Substitutions in a minibinder against the Yersinia attachment invasion locus protein

The target is the attachment invasion locus protein (Ail) of the Yersinia pseudotuberculosis complex, an outer membrane protein that helps the bacterium attach to host cells.

Target sequence: MKKILLSYSLISCLSIVSSNIYAADENSISVGYAQSHAKADGASLGDDPQGFNLKYRYEFNDHWGIINSFAYTHKGYDFYYGNSKIGSGNIDFYSLSTGPIFRINEYVSLYGLIGAFHGESKLSLLEFDQSESFSKTAMLAGLGGQFNPYPNVVIDVSYEYSKLDDVKVGTWMLGAGYRF

Starting binder sequence: NPEEREAYQRMLAQLDIMMGQFIAHMSEALDAFGALMEDDDDEEAYEAFIEHYEAMLEIQQGMPELVAQNQ

The site is a largely nonpolar stretch of the target's strands, including W64, I66, P100, I114, M139 and Y161, bordered by loop residues such as F60 and by a helix carrying L5, Y8 and S9. The 71-residue binder lays two helices across it. Every structure and binding outcome here comes from computation, and none from experiment. Each design makes one substitution in the current lead, which at first is the starting binder.

F33Y, in the binder's first helix, is predicted to diminish binding. F33 lies against target M139, L140, A141 and Y161. Tyrosine keeps the first three and hydrogen bonds to the Y161 backbone, but no longer packs against that residue, while binder M19 slips off target P100. The new hydrogen bond apparently does not repay the cost of a hydroxyl in this nonpolar patch.

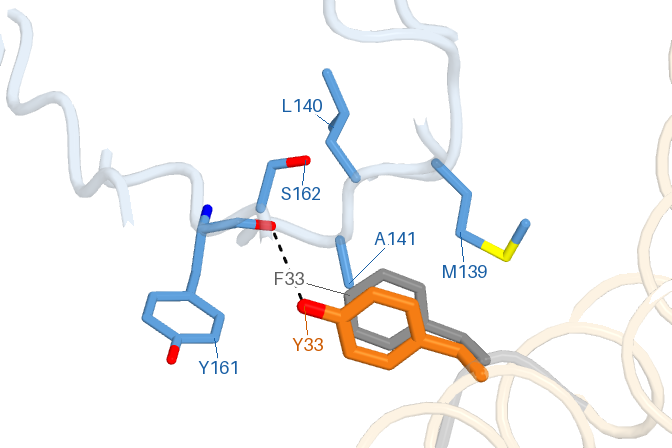
F33Y beside target M139, L140, A141 and Y161, with the old side chain gray, the new one orange and target residues blue. Each close-up shows one of several predicted models, with close polar atoms joined by dashes; the text goes by what most predictions agree on, which may be fewer bonds.

F22L, also in the first helix, ranks worse than the current lead. The phenylalanine spans target I66, G99 and P100, whereas leucine reaches only P100. Binder Y53 and E54 also lose contacts with the target's helix, so the ring may help seat the whole binder.

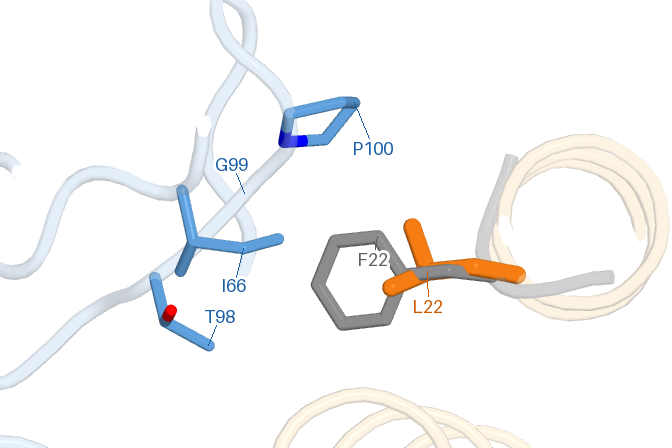
F22L with target I66, T98, G99 and P100.

Q71M, at the binder's C-terminus, leaves predicted binding about the same. Glutamine only grazes target Y22 and A23, and methionine settles against A23. A small contact from a probably mobile chain end seems to count for little, and Q71 stays.

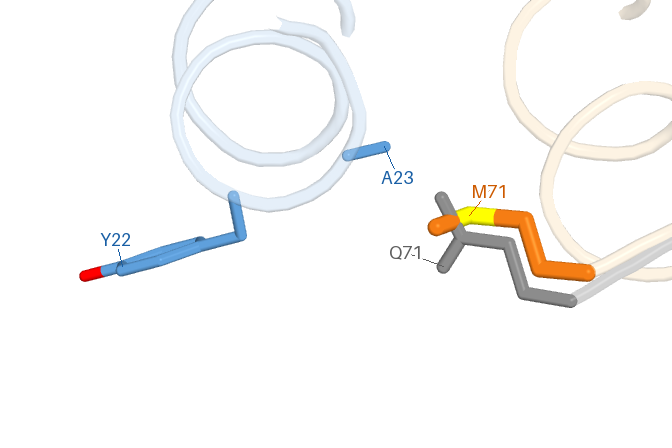
Q71M near target Y22 and A23.

F49I, in the second helix, is computed to be strongly unfavorable. F49 rests on target I114 and M139, and with isoleucine no reliable bound arrangement emerges. There are no new contacts to interpret, but a shorter, beta-branched side chain plausibly cannot fill the ring's space.

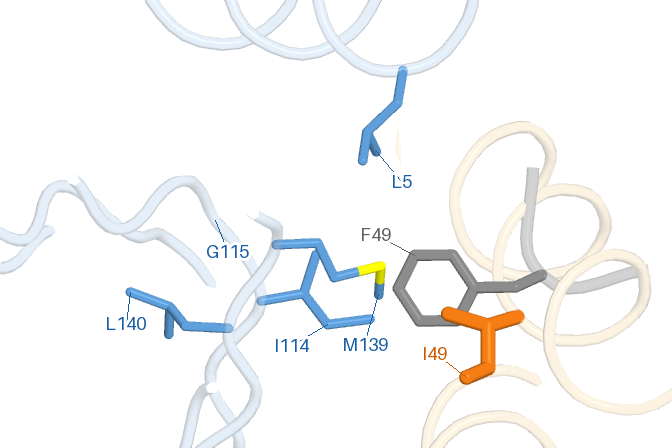
F49I with target I114, G115, M139 and L140.

M19A, in the first helix, is predicted to weaken binding. The long, flexible methionine touches target F60, W64, I66 and P100, while alanine retains only F60. The shortening probably leaves a hollow among these nonpolar side chains.

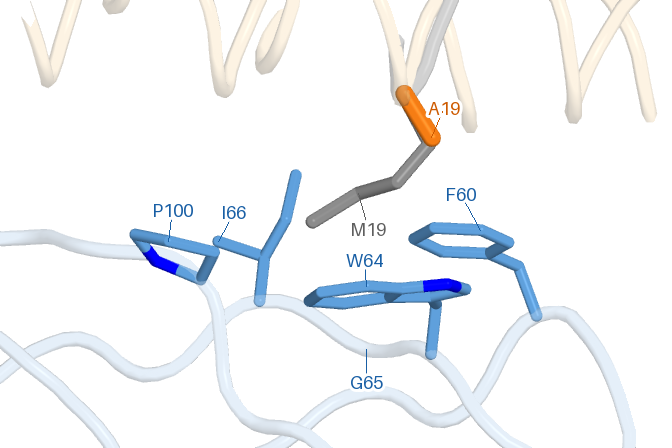
M19A amid target F60, W64, I66 and P100.

F49L ranks far worse than the current lead. Leucine still meets target I114 and M139, but binder L30 loses I114, and L36 and Y46 lose M139. Binder Y53 picks up M139, and D40 moves near the like charge of target D166. With both aliphatic replacements faring badly, the phenyl ring seems to organize the packing around it.

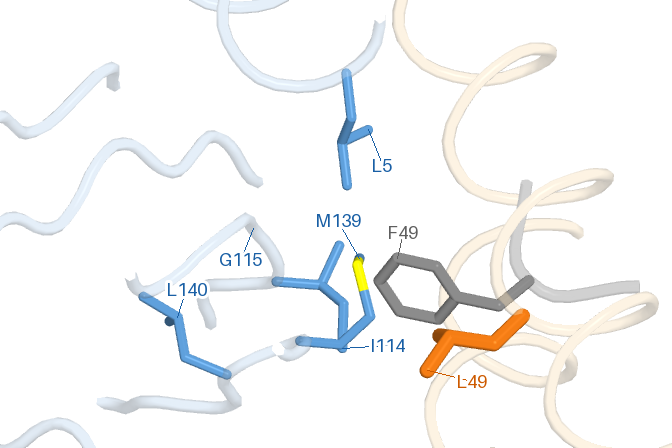
F49L with target I114, G115, M139 and L140.

Y53F, in the second helix, is computed to be roughly neutral. The ring stays against target L5, I114 and G115, while the hydrogen bond to S9 goes, along with a few other contacts to the target's helix. This suggests that the hydroxyl is dispensable. The current lead keeps Y53.

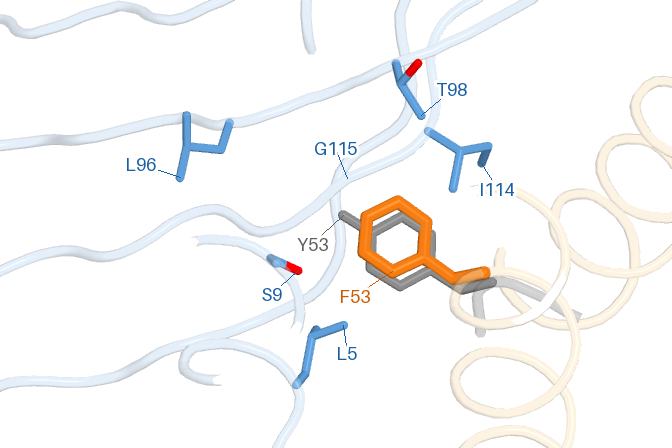
Y53F with target L5, S9, I114 and G115.

M19S is predicted to diminish binding sharply. Like alanine, serine holds only target F60 and gives up W64, I66 and P100. The contacts do not separate the two, but placing a hydroxyl in greasy surroundings may explain the larger penalty.

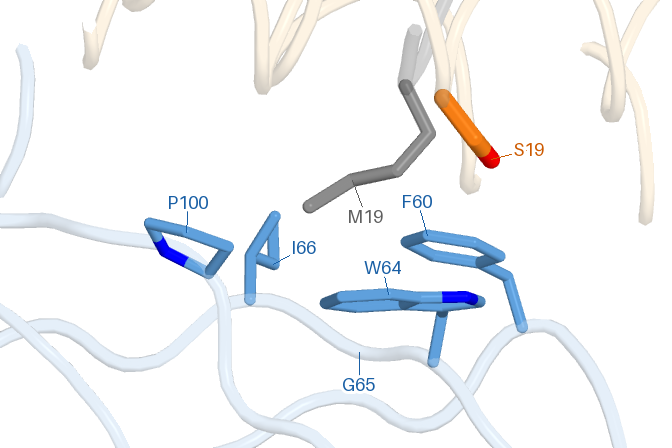
M19S amid target F60, W64, I66 and P100.

M26F, in the first helix, is predicted to boost binding. Methionine covers target P100, G112, L113 and I114, and phenylalanine keeps these and extends to G99. Binder A29 takes over from L30 in touching I114. Glycines have no side chains, so they probably leave a shallow floor that suits a flat ring. This design becomes the current lead.

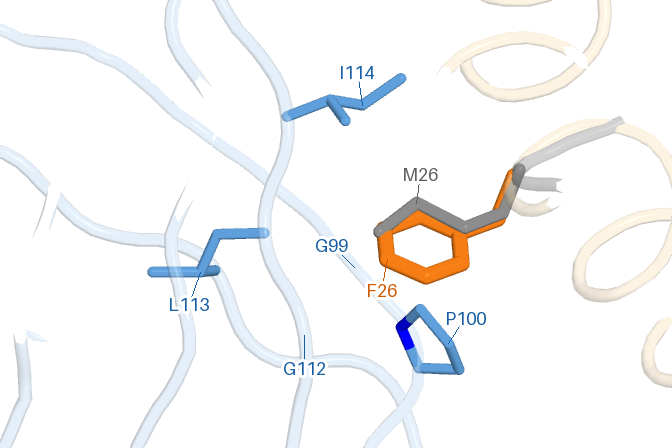
M26F over target G99, P100, G112, L113 and I114.

R5E, near the binder's N-terminus, ranks level with the current lead. Neither side chain makes a lasting contact with the target, which likely explains the tolerance of a charge reversal. Binder Y46 loses target M1 and L57 loses Y8, with no evident cost. R5 is retained.

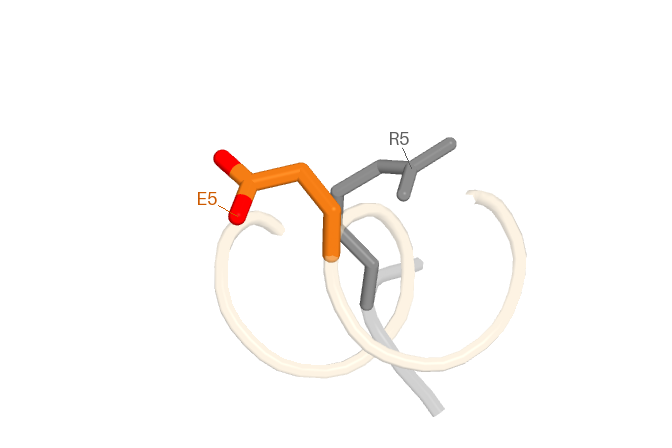
R5E, with no target residue close enough to be drawn.

L36M, late in the first helix, makes no appreciable difference to predicted binding. Both side chains lean on target M139, and binder D40 drifts toward the like-charged target D166. Either nonpolar residue appears adequate here, and L36 stays.

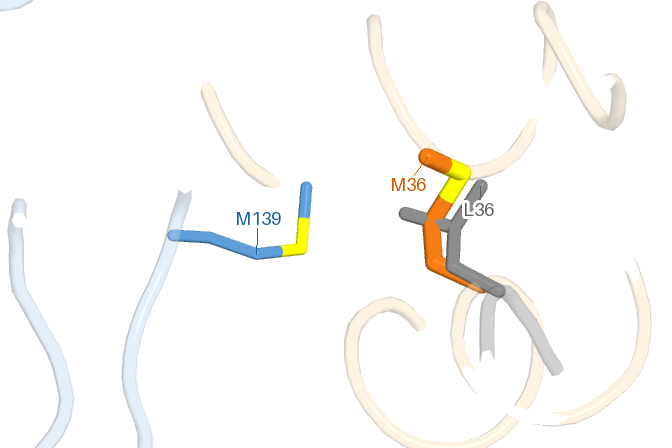
L36M beside target M139.

F26L is computed to be highly unfavorable. Leucine keeps target P100 and I114 but drops the ring's contacts with G99, G112 and L113. Binder L30 regains I114 in place of A29, and M19 loses P100. Methionine and phenylalanine both reach G112 and L113, so the position seems to need reach as well as hydrophobicity.

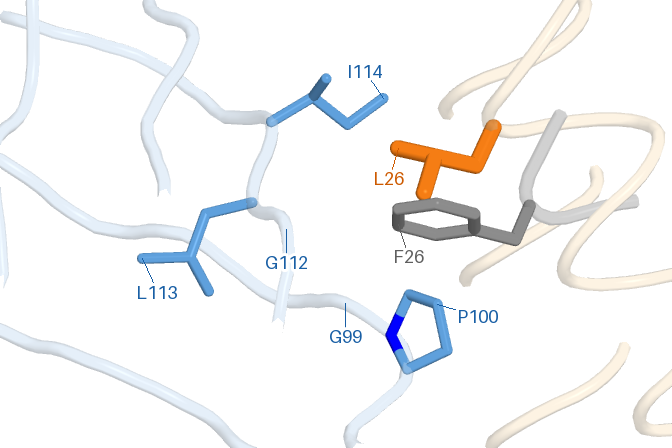
F26L over target G99, P100, G112, L113 and I114.

F33Q ranks far below the current lead. The phenylalanine sits against target M139, L140, A141 and Y161, but the glutamine variant yields no trustworthy pose. Taken with the tyrosine result, this suggests that polar groups suit the patch poorly, and that losing the ring as well costs more.

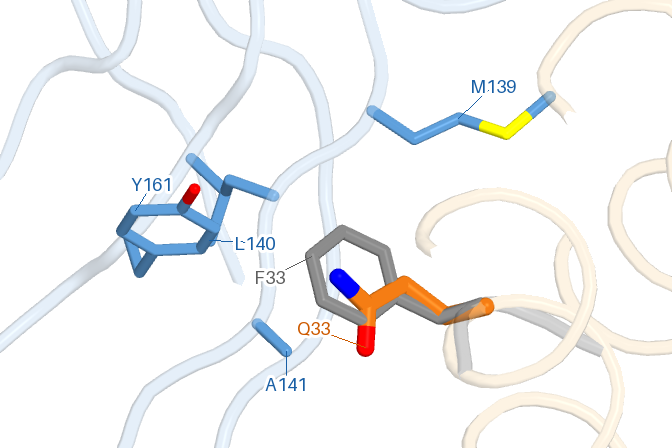
F33Q overlaid on the current lead's pose, with target M139, L140, A141 and Y161.

E54Y, in the second helix, leaves the ranking essentially unchanged. Tyrosine lies against target Y8 as glutamate does, and a salt bridge that the current lead makes between binder D40 and target K163 disappears. The extra ring finds no new partner, and E54 remains.

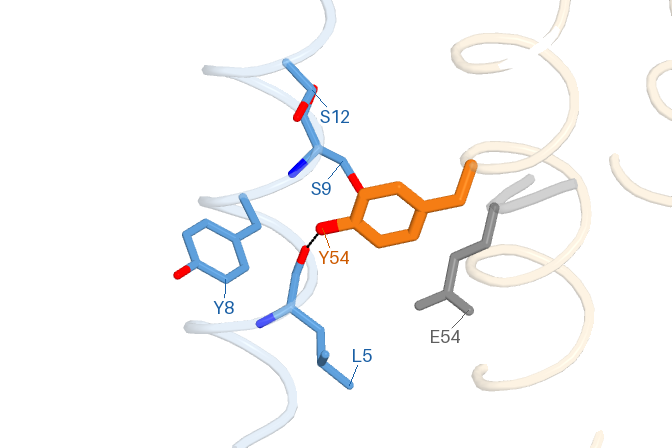
E54Y with target L5, Y8, S9 and S12.

D40E, in the loop between the binder's helices, is computed to be about neutral. Aspartate forms the salt bridge with target K163, while the longer glutamate merely rests against K163 and approaches the negative D165. Elsewhere, binder Y46 and Q60 gain backbone-mediated hydrogen bonds to target K2 and N20, as M19 loses F60 and L57 loses Y8. These shifts may offset one another, and D40 is kept.

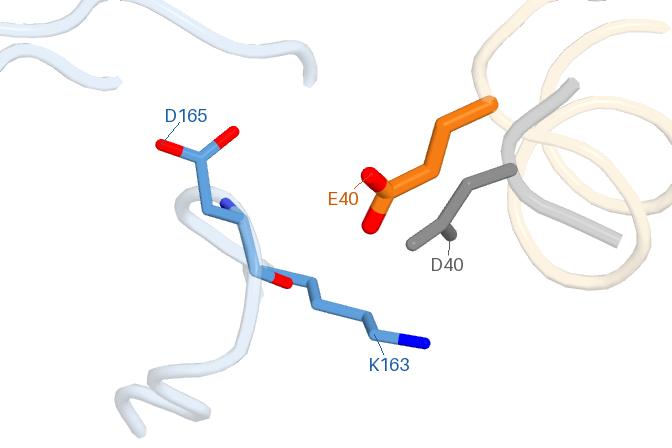
D40E near target K163 and D165.

D16V, in the first helix, is predicted to diminish binding greatly. In the current lead, aspartate hydrogen bonds to target N61, and with valine the complex cannot be modelled with confidence. Valine cannot make that bond and is a poorer fit for helices than many residues, but this design does not show which, if either, is responsible.

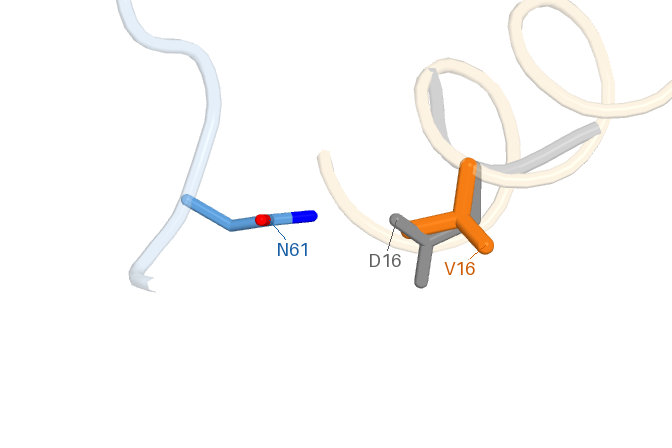
D16V overlaid on the current lead's pose, beside target N61.

P64L, late in the second helix, ranks better and becomes the current lead. Proline touches target S19, whereas leucine nestles against Y58, F60 and I66. Binder V67 also comes onto Y58 and F60, though M63 loses I66 and the D40 salt bridge opens. Removing proline may let the helix run more regularly, and leucine supplies nonpolar bulk for this aromatic edge of the site.

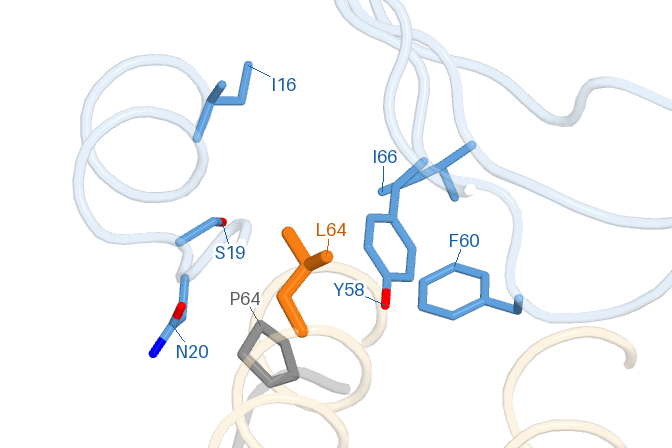
P64L with target S19, Y58, F60 and I66.

The best design overall carries M26F and P64L. It ranks far better than the starting binder, and its interface is predicted with confidence.

Final binder sequence: NPEEREAYQRMLAQLDIMMGQFIAHFSEALDAFGALMEDDDDEEAYEAFIEHYEAMLEIQQGMLELVAQNQ

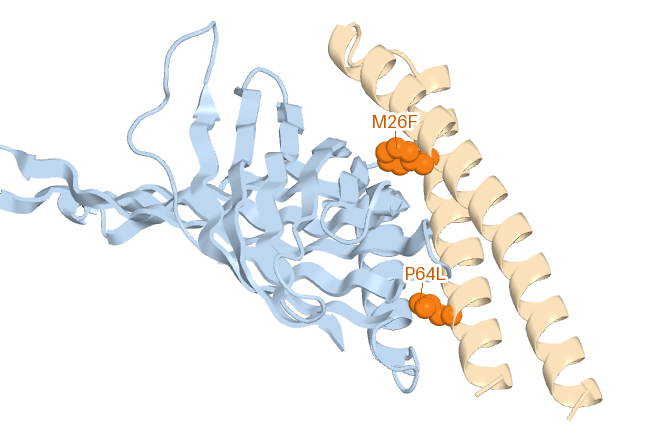
The final complex, with the target pale blue, the binder pale orange and the side chains at positions 26 and 64 as orange spheres.

For this target, the predictions favor broad nonpolar coverage of the strands, led by phenylalanines. Binder F22 covers target I66, G99 and P100, F26 covers P100 and G112 through I114, F33 covers M139 through A141 and Y161, and F49 covers I114 and M139. They also favor a long nonpolar side chain at binder position 19, reaching target W64, I66 and P100, and leucine over proline at 64, facing target Y58 and F60. Aspartate at binder position 16, beside target N61, is worth keeping, though valine is the only alternative tested.

The substitutions to avoid, on these predictions, are smaller aliphatic residues at binder positions 22, 26 and 49, polar groups at 33, and short side chains at 19, especially serine. Position 53 accepts either tyrosine or phenylalanine, and the changes tried at 5, 36, 40, 54 and 71 make little computed difference. The hydrogen bond to target S9 and the salt bridge to K163 both appear expendable, so close nonpolar fit on the strands takes priority over them.